Designing a minibinder against a C-type lectin domain

The site on this C-type lectin domain-containing protein from Boreoeutheria posed a problem of mixed chemistry. Built mostly from loops, it placed aromatic and aliphatic side chains beside charged and polar ones, so a binder had to cover greasy surface while leaving polar groups with partners or access to water. All structures were modelled, and computation alone decided whether a change strengthened, weakened or maintained binding.

Target sequence: MTGCRRKGNAIAFFKTFNSWTDSQKCCLRMKSQLLMIQDKAELDFIQNSIQDGIYFWIGLNITYPQKTWTWLDGTPLNPQLCEVKSKDEDNACAVITKKGVFSETCQTHSYHICQKMISSDDDL

Starting binder sequence: SLEEAQRELADVLPNSLVAIGKLDSFDYQKALRHEVSARYAPAAEENTEEAVRELIAWLRSLVPELTQ

A model of the two together, with the target as the first chain:
């Protein structure tokens, strides 16, 4: 497990090789949730922190019936932030890689990233 | 021992994934990632030294072919 911090959030990388659902369960056991990326700076930070060829589950999946990419908090993916590279209608979960964000079948195994909201700034 | 095999897998698995990621074909990368997942799941479920070492052997045989 490799951890780092951003102001307002704690972000941890986990090399437990699991499905999307099991990865979310792992984050929940840590009182956290799969990573939600809120801006370009965070996206760049994550991509610079990972090795090319290694995939990490993030907290982005397709919601139905609209088939829109949606973060776990219910907000839709902002297309100005990134696009999900997806040509396969069966892929309903998202991974982040050094080359971008890709869709993948939710049952495939991958590493994952958890985030925890820091309730105050004195928790450093 | 199972613990030794698990430690070896923790090293071999990410190296294999990196090698897959260097391939030019996205479709081939995807197919291989799915194959890795398909072989990993039963080995992790059984969680015996034999099952883990069989997975390691397959991963090690895969990497040389990918660099050809």
């Amino acid at each position: 497990m490799t951890g780092c911090r951003r102001k307002g959030n704690a972000i941890a990388f986990f090399k437990t090789f699991n499905s999307w659902t099991d990865s979310q369960k792992c984050c929940l056991r840590m009182k956290s949730q799969l990573l939600m990326i809120q801006d370009k700076a965070e996206l760049d930070f994550i991509q610079n922190s990972i090795q090319d060829g290694i995939y990490f589950w993030i907290g982005l999946n397709i919601t139905y019936p609209q088939k829109t990419w949606t973060w776990l908090d219910g907000t839709p993916l902002n297309p100005q932030l990134c696009e999900v590279k997806s040509k396969d209608e069966d892929n309903a979960c998202a991974v982040i890689t050094k080359k971008g964000v890709f869709s993948e079948t939710c049952q495939t195994h991958s590493y994952h990233i958890c985030q925890k909201m820091i309730s105050s700034d004195d928790d450093l | 021992s199972l613990e030794e095999a698990q430690r070896e897998l923790a090293d071999v698995l990410p190296n294999s994934l990196v090698a897959i990621g260097k391939l030019d074909s996205f479709d081939y990368q995807k197919a291989l990632r799915h194959e890795v997942s398909a072989r990993y799941a039963p080995a992790a479920e059984e969680n015996t030294e034999e099952a883990v070492r069989e997975l390691i052997a397959w991963l090690r045989s895969l990497v040389p072919e990918l660099t050809q």

The 68-residue binder met the target with its first two helices. From helix 1, Leu13, Leu17 and Val18 lay over a patch formed by the target's Phe17, Gln51, Ile54 and Tyr111. From helix 2, Val36 and Tyr40 also covered target Phe17, while Arg33, His34 and Ser37 hydrogen bonded to target Tyr55, Glu104 and His109, respectively. Every change below was made in the binder, and each design was compared with its parent, the best design up to that point.

Changing alanine 41 to serine in helix 2 was predicted to be severely damaging. The alanine had only grazed target His109, yet the serine design had no reliable bound arrangement. So slight a contact did not explain the loss, although serine's weaker tendency to form a helix may have contributed.

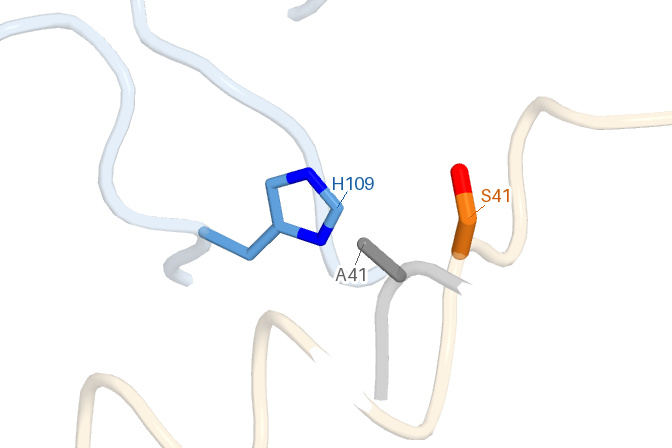
Alanine 41 to serine near target His109, with the old side chain gray, the new one orange and target residues blue. Each close-up shows one of several predicted models, with close polar atoms joined by dashes; only those that persist from model to model count as bonds in the text.

The next design combined leucine 17 to phenylalanine, histidine 34 to arginine, alanine 41 to serine and glutamate 45 to lysine, and predicted binding was greatly reduced. No dependable complex emerged. Leu17 had rested against target Phe17, Ile54 and Tyr111, and His34 had hydrogen bonded to target Glu104, whereas Glu45 had no lasting contact. Since Ser41 had been harmful alone, the other changes could not be judged.

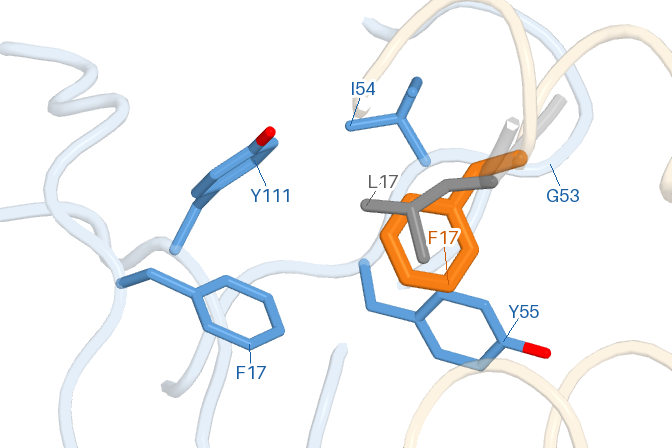
Leucine 17 to phenylalanine, with target Phe17, Ile54, Tyr55 and Tyr111.

Together, leucine 13 to glutamate, valine 18 to leucine, arginine 33 to tyrosine and alanine 41 to proline were predicted to destabilize the complex severely. The binder could not be placed with confidence. A charge had replaced the leucine against target Phe17, the arginine that bonded to target Tyr55 was gone, and proline could have disrupted helix 2. Any of these might have been responsible.

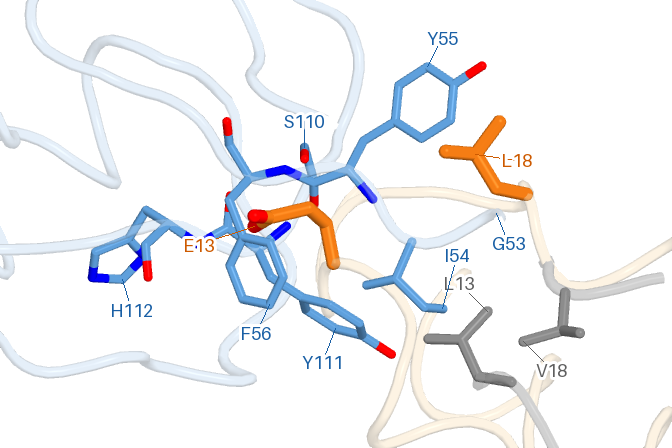
Valine 18 to leucine and leucine 13 to glutamate, overlaid on the parent's pose, with target Ile54, Tyr55 and Tyr111.

A design with proline 14 to tyrosine, leucine 17 to phenylalanine, histidine 34 to arginine and alanine 41 to serine was expected to reduce affinity sharply. In its model, Tyr14 lay against target Lys15, Ile54 and Tyr111, the new phenylalanine kept the leucine's partners, and Arg34 formed a salt bridge with target Glu104. However, binder Ser37 lost its packing on target Thr108 and a hydrogen bond to His109, and binder Lys30 lost its salt bridge with target Asp88. Ser41 was again present, so the value of the new contacts remained unknown.

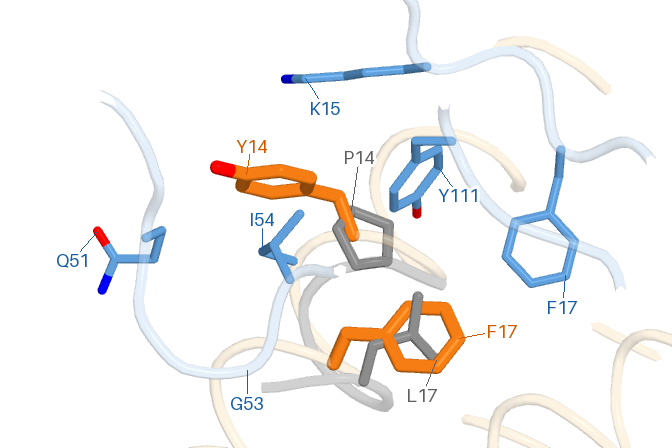
Leucine 17 to phenylalanine and proline 14 to tyrosine, with target Lys15, Phe17, Ile54 and Tyr111.

On its own, leucine 17 to valine was predicted to impair binding greatly. The leucine had spanned target Phe17, Ile54 and Tyr111, and with valine no credible binding mode was found. Valine is also hydrophobic, but it is shorter and branches next to the backbone, so it probably lacked the reach for this patch and suited the helix less well.

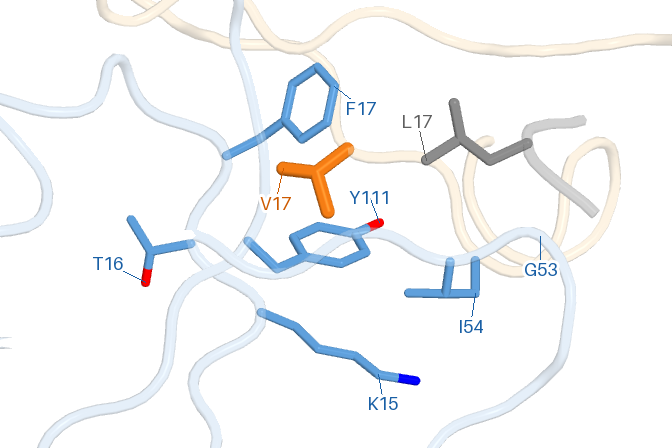
Leucine 17 to valine, superimposed on the parent's pose, with target Phe17, Ile54 and Tyr111.

Glycine 21 to serine, in helix 1, was predicted to be advantageous. Where the glycine had hardly reached target Gly53, the serine settled against it. A glycine on the target leaves its backbone exposed, and a small side chain plausibly filled the gap above it. This design became the parent.

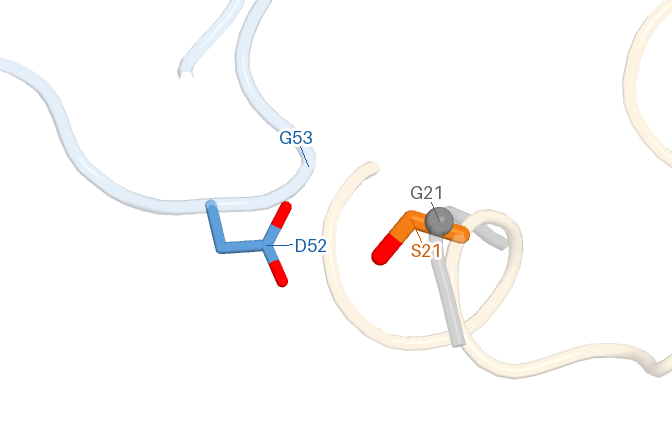
Glycine 21 to serine beside target Asp52 and Gly53.

With proline 14 to tryptophan, predicted binding was improved. The proline had only brushed target Ile54 and Tyr111, whereas the indole ring packed against both and extended to Lys15 and Gln51. Binder Leu17 gave up its contact with target Ile54, but the broad ring probably more than compensated by covering both hydrophobic surface and the carbon stems of polar side chains. The earlier tyrosine had reached much the same area, though alongside other changes. Trp14 was carried forward with Ser21.

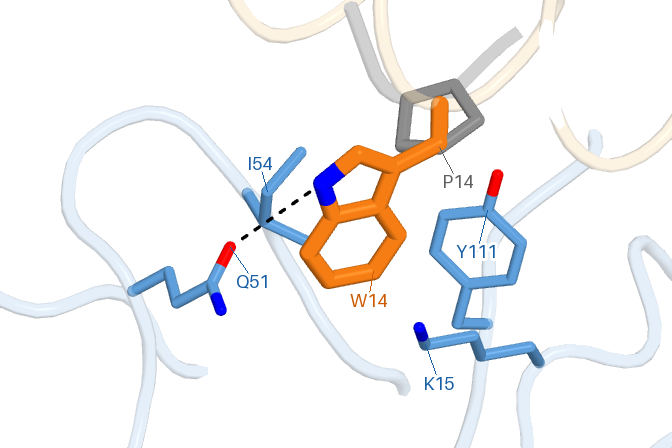
Proline 14 to tryptophan, with target Lys15, Gln51, Ile54 and Tyr111.

The combination of aspartate 11 to glutamate, valine 18 to isoleucine, lysine 30 to arginine and proline 64 to glutamate was expected to enhance affinity. In the parent, Val18 touched only target Ile54, and the longer isoleucine also reached Gln51. Binder Phe26 gained contact with target Ser86. Arg30 lay just within reach of target Glu104 and gave up the lysine's salt bridge with Asp88, suggesting that this pairing was dispensable. Positions 11 and 64 had no persistent target contact before or after. No single change could be credited, and all four passed into the new parent.

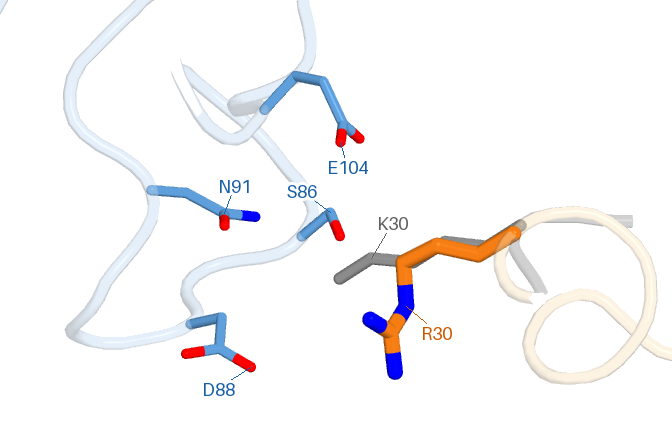
Lysine 30 to arginine, with target Ser86, Asp88, Asn91 and Glu104.

Replacing tyrosine 40 with leucine was predicted to be damaging. Leucine still touched target Phe17 and His109, and binder Arg33 gained a hydrogen bond to target Tyr55. However, binder Leu13 lost target Tyr111, and binder Phe26 lost target Ser86 and Phe102. A flat ring against the two target rings may have seated the binder in a way that leucine could not. Tyr40 was retained.

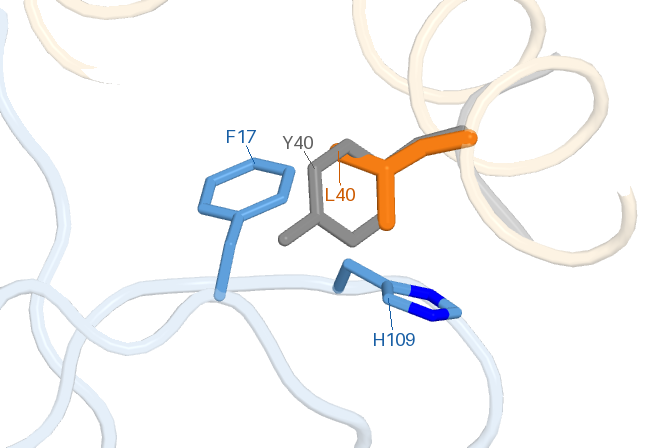
Tyrosine 40 to leucine, with target Phe17 and His109.

Isoleucine 18 to leucine was predicted to be tolerated, with binding about the same. Both isomers lay against target Gln51 and Ile54, which suggested that branching mattered little here when size and hydrophobicity were preserved. The parent kept Ile18.

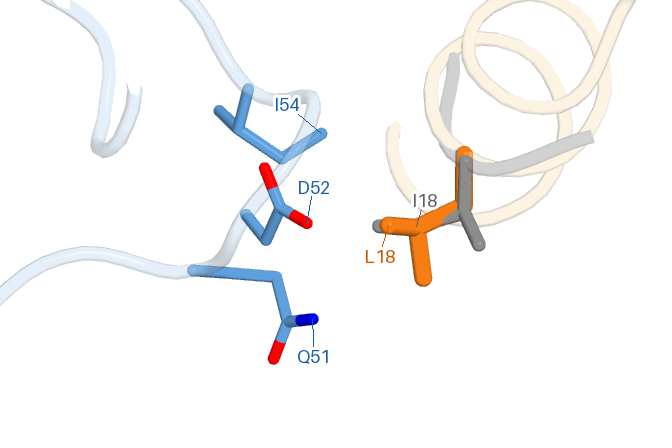
Isoleucine 18 to leucine near target Gln51, Asp52 and Ile54.

Arginine 33 to histidine was expected to reduce affinity. By this point the parent's arginine lay along target Tyr55 and formed a salt bridge with Glu104. Histidine kept the Tyr55 contact and hydrogen bonded to the backbone of target His109, but the salt bridge disappeared. In helix 1, Leu13, Leu17 and Ile18 also lost target Tyr111, Phe17 and Gln51, respectively. The shorter, largely neutral ring seemed a poor substitute for a long cation that served both an aromatic and an acidic partner.

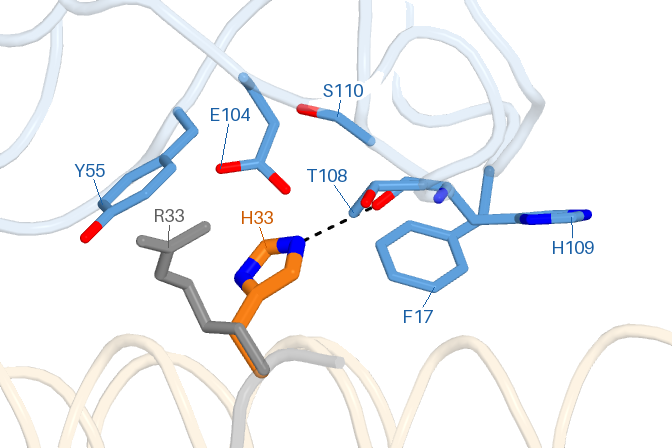
Arginine 33 to histidine, with target Tyr55, Glu104, Thr108 and His109.

When leucine 13 to isoleucine, leucine 17 to aspartate, phenylalanine 26 to leucine and arginine 33 to tyrosine were introduced together, predicted binding fell steeply. The model gave no trustworthy placement. Aspartate put a charge where leucine had covered target Phe17 and Tyr111, and tyrosine could not form the salt bridge with target Glu104. Both were plausible causes, but neither could be separated from the changes at positions 13 and 26.

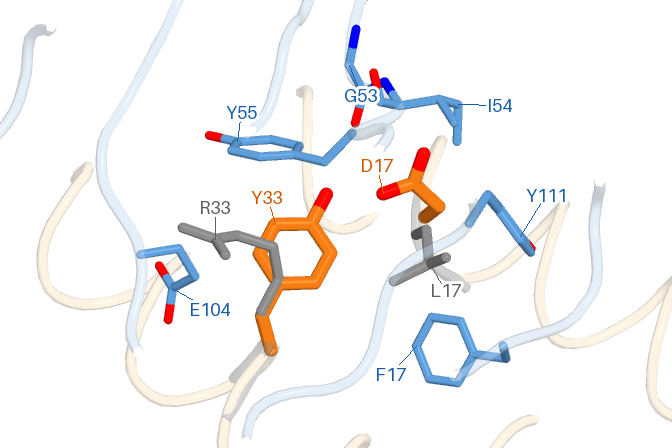
Leucine 17 to aspartate and arginine 33 to tyrosine, overlaid on the parent's pose, with target Phe17, Tyr55, Glu104 and Tyr111.

Leucine 13 to alanine was predicted to destabilize the complex greatly. The parent's leucine had packed against target Phe17 and Tyr111, and without it the bound arrangement became uncertain. Alanine suits a helix well, so the likelier cause was the loss of hydrophobic bulk against those rings.

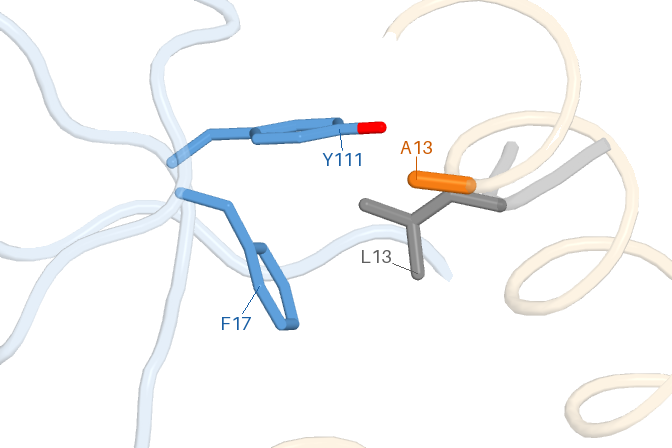
Leucine 13 to alanine, with target Phe17 and Tyr111.

Another design carried serine 21 to threonine, phenylalanine 26 to leucine, arginine 33 to glutamate and alanine 41 to valine, a set predicted to be highly damaging. It yielded no convincing complex. Glu33 may have repelled target Glu104, the former partner of the arginine. The design also removed the ring that met target Ser86 and Phe102 and added branched side chains near target Gly53 and His109, so the cause remained unresolved.

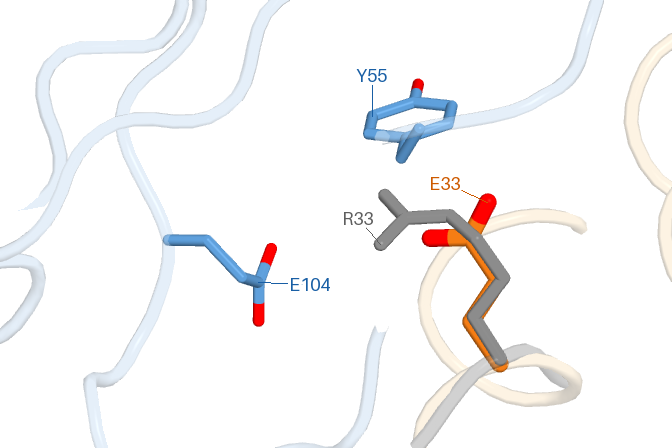
Arginine 33 to glutamate, superimposed on the parent's pose, with target Tyr55 and Glu104.

Glutamate 11 to aspartate, serine 21 to glycine, leucine 23 to proline and alanine 31 to glutamine were jointly predicted to impair binding. The restored glycine again scarcely met target Gly53, and the other three positions made no sustained target contact in either design. The result agreed with the earlier benefit of Ser21, although an indirect effect, such as proline reshaping the binder's loop, was also possible.

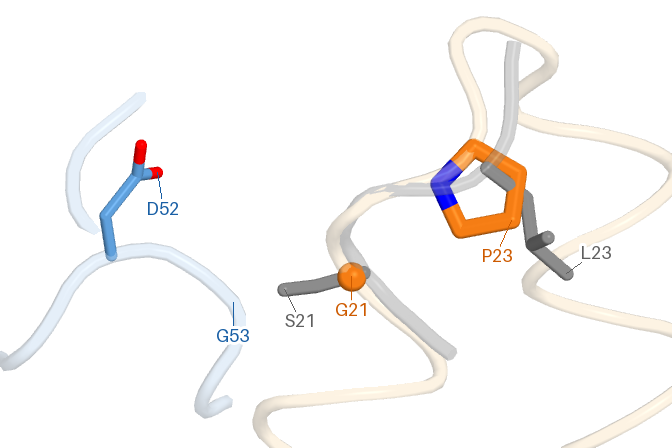
Serine 21 to glycine and leucine 23 to proline, with target Asp52 and Gly53.

For serine 37 to arginine, predicted binding was greatly reduced. The serine had nestled against target Thr108 and His109, hydrogen bonding to both the backbone and the side chain of His109. Arginine kept the backbone bond and the Thr108 contact, touched target Phe17 and formed a salt bridge with Glu104, but lost the packing and bond to the histidine ring. Binder Leu13 also left target Tyr111, and binder Phe26 left target Ser86 and Phe102. The bulky side chain probably disturbed a close fit that a new salt bridge could not repay.

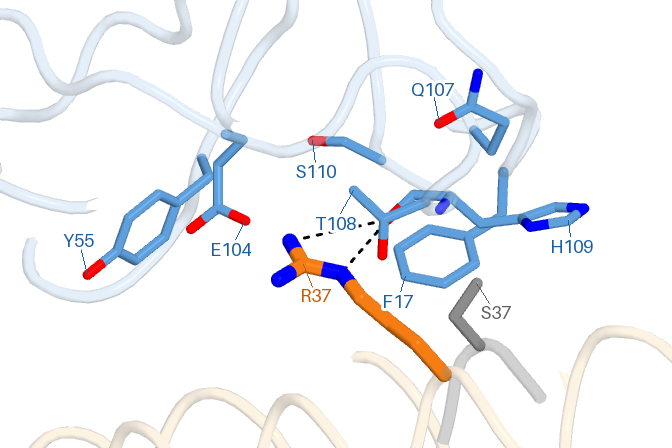
Serine 37 to arginine, with target Phe17, Glu104, Thr108 and His109.

After glutamate 46 to alanine, predicted binding was essentially unchanged. Neither side chain engaged the target consistently, in keeping with a position outside the interface. Binder Arg33 picked up a hydrogen bond to target Tyr55 without evident benefit, and the parent kept Glu46.

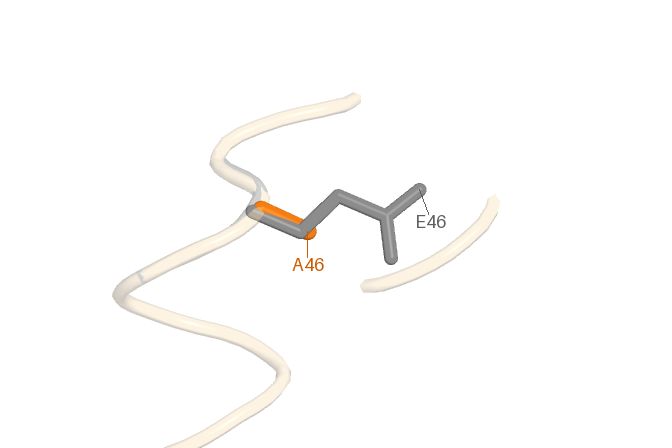
Glutamate 46 to alanine, with no target residue near enough to be drawn.

Alanine 41 to serine, now made in the current parent, was expected to reduce affinity severely. A complex was modelled this time, but the faint contact with target His109 vanished and the contacts of helix 1 shifted. The binder's Ala10 backbone hydrogen bonded to target Tyr111, Glu11 paired with target Lys15, and Trp14 reached target Phe56. Meanwhile, binder Leu13, Trp14 and Leu17 lost target Tyr111, Gln51 and Phe17, respectively. Ala41 may have helped maintain the binder's shape, though the contacts did not show how.

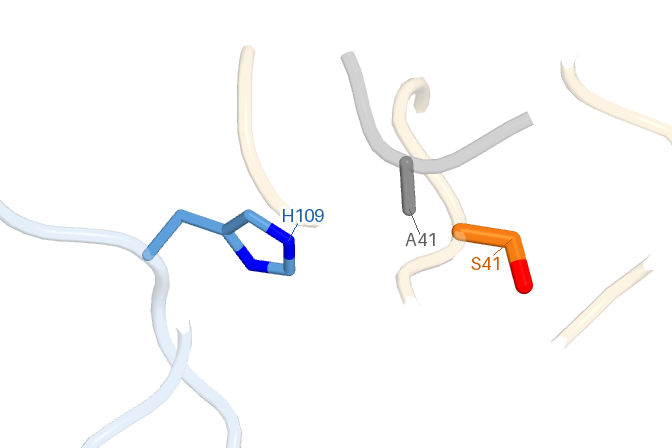
Alanine 41 to serine beside target His109.

The best design overall carried Glu11, Trp14, Ile18, Ser21, Arg30 and Glu64. Its predicted binding was far better than that of the starting binder, and its interface was modelled with confidence.

Final binder sequence: SLEEAQRELAEVLWNSLIAISKLDSFDYQRALRHEVSARYAPAAEENTEEAVRELIAWLRSLVEELTQ

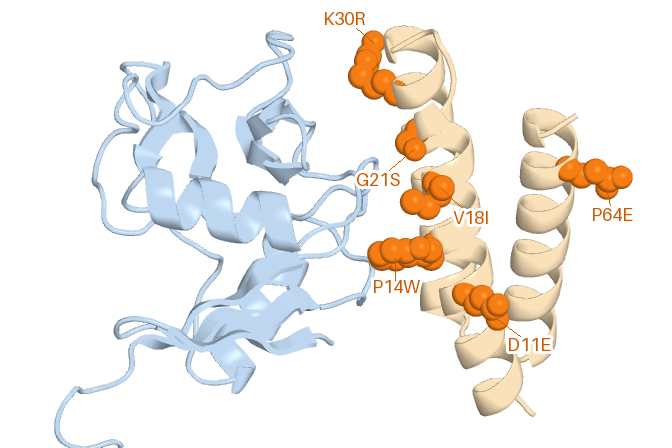
The whole final complex, with the target pale blue, the binder pale orange and side chains that differ from the start as orange spheres.

Taken together, the predictions favored generous hydrophobic cover of target Phe17, Ile54 and Tyr111. On helix 1, this meant leucines at 13 and 17, tryptophan at 14 and either isoleucine or leucine at 18, with serine at 21 against target Gly53. On helix 2, they favored arginine at 33 for target Tyr55 and Glu104, a small hydrogen-bonding serine at 37 for target His109, an aromatic tyrosine at 40 and alanine at 41. Phe26, His34 and Val36 of the binder completed the modelled interface but were never changed alone. The predictions argued against shortening either leucine, removing the charge at 33, enlarging 37 to arginine, replacing the ring at 40 or placing serine at 41. They also gave little reason to pursue new polar contacts at the expense of packing on the target's aromatic rings.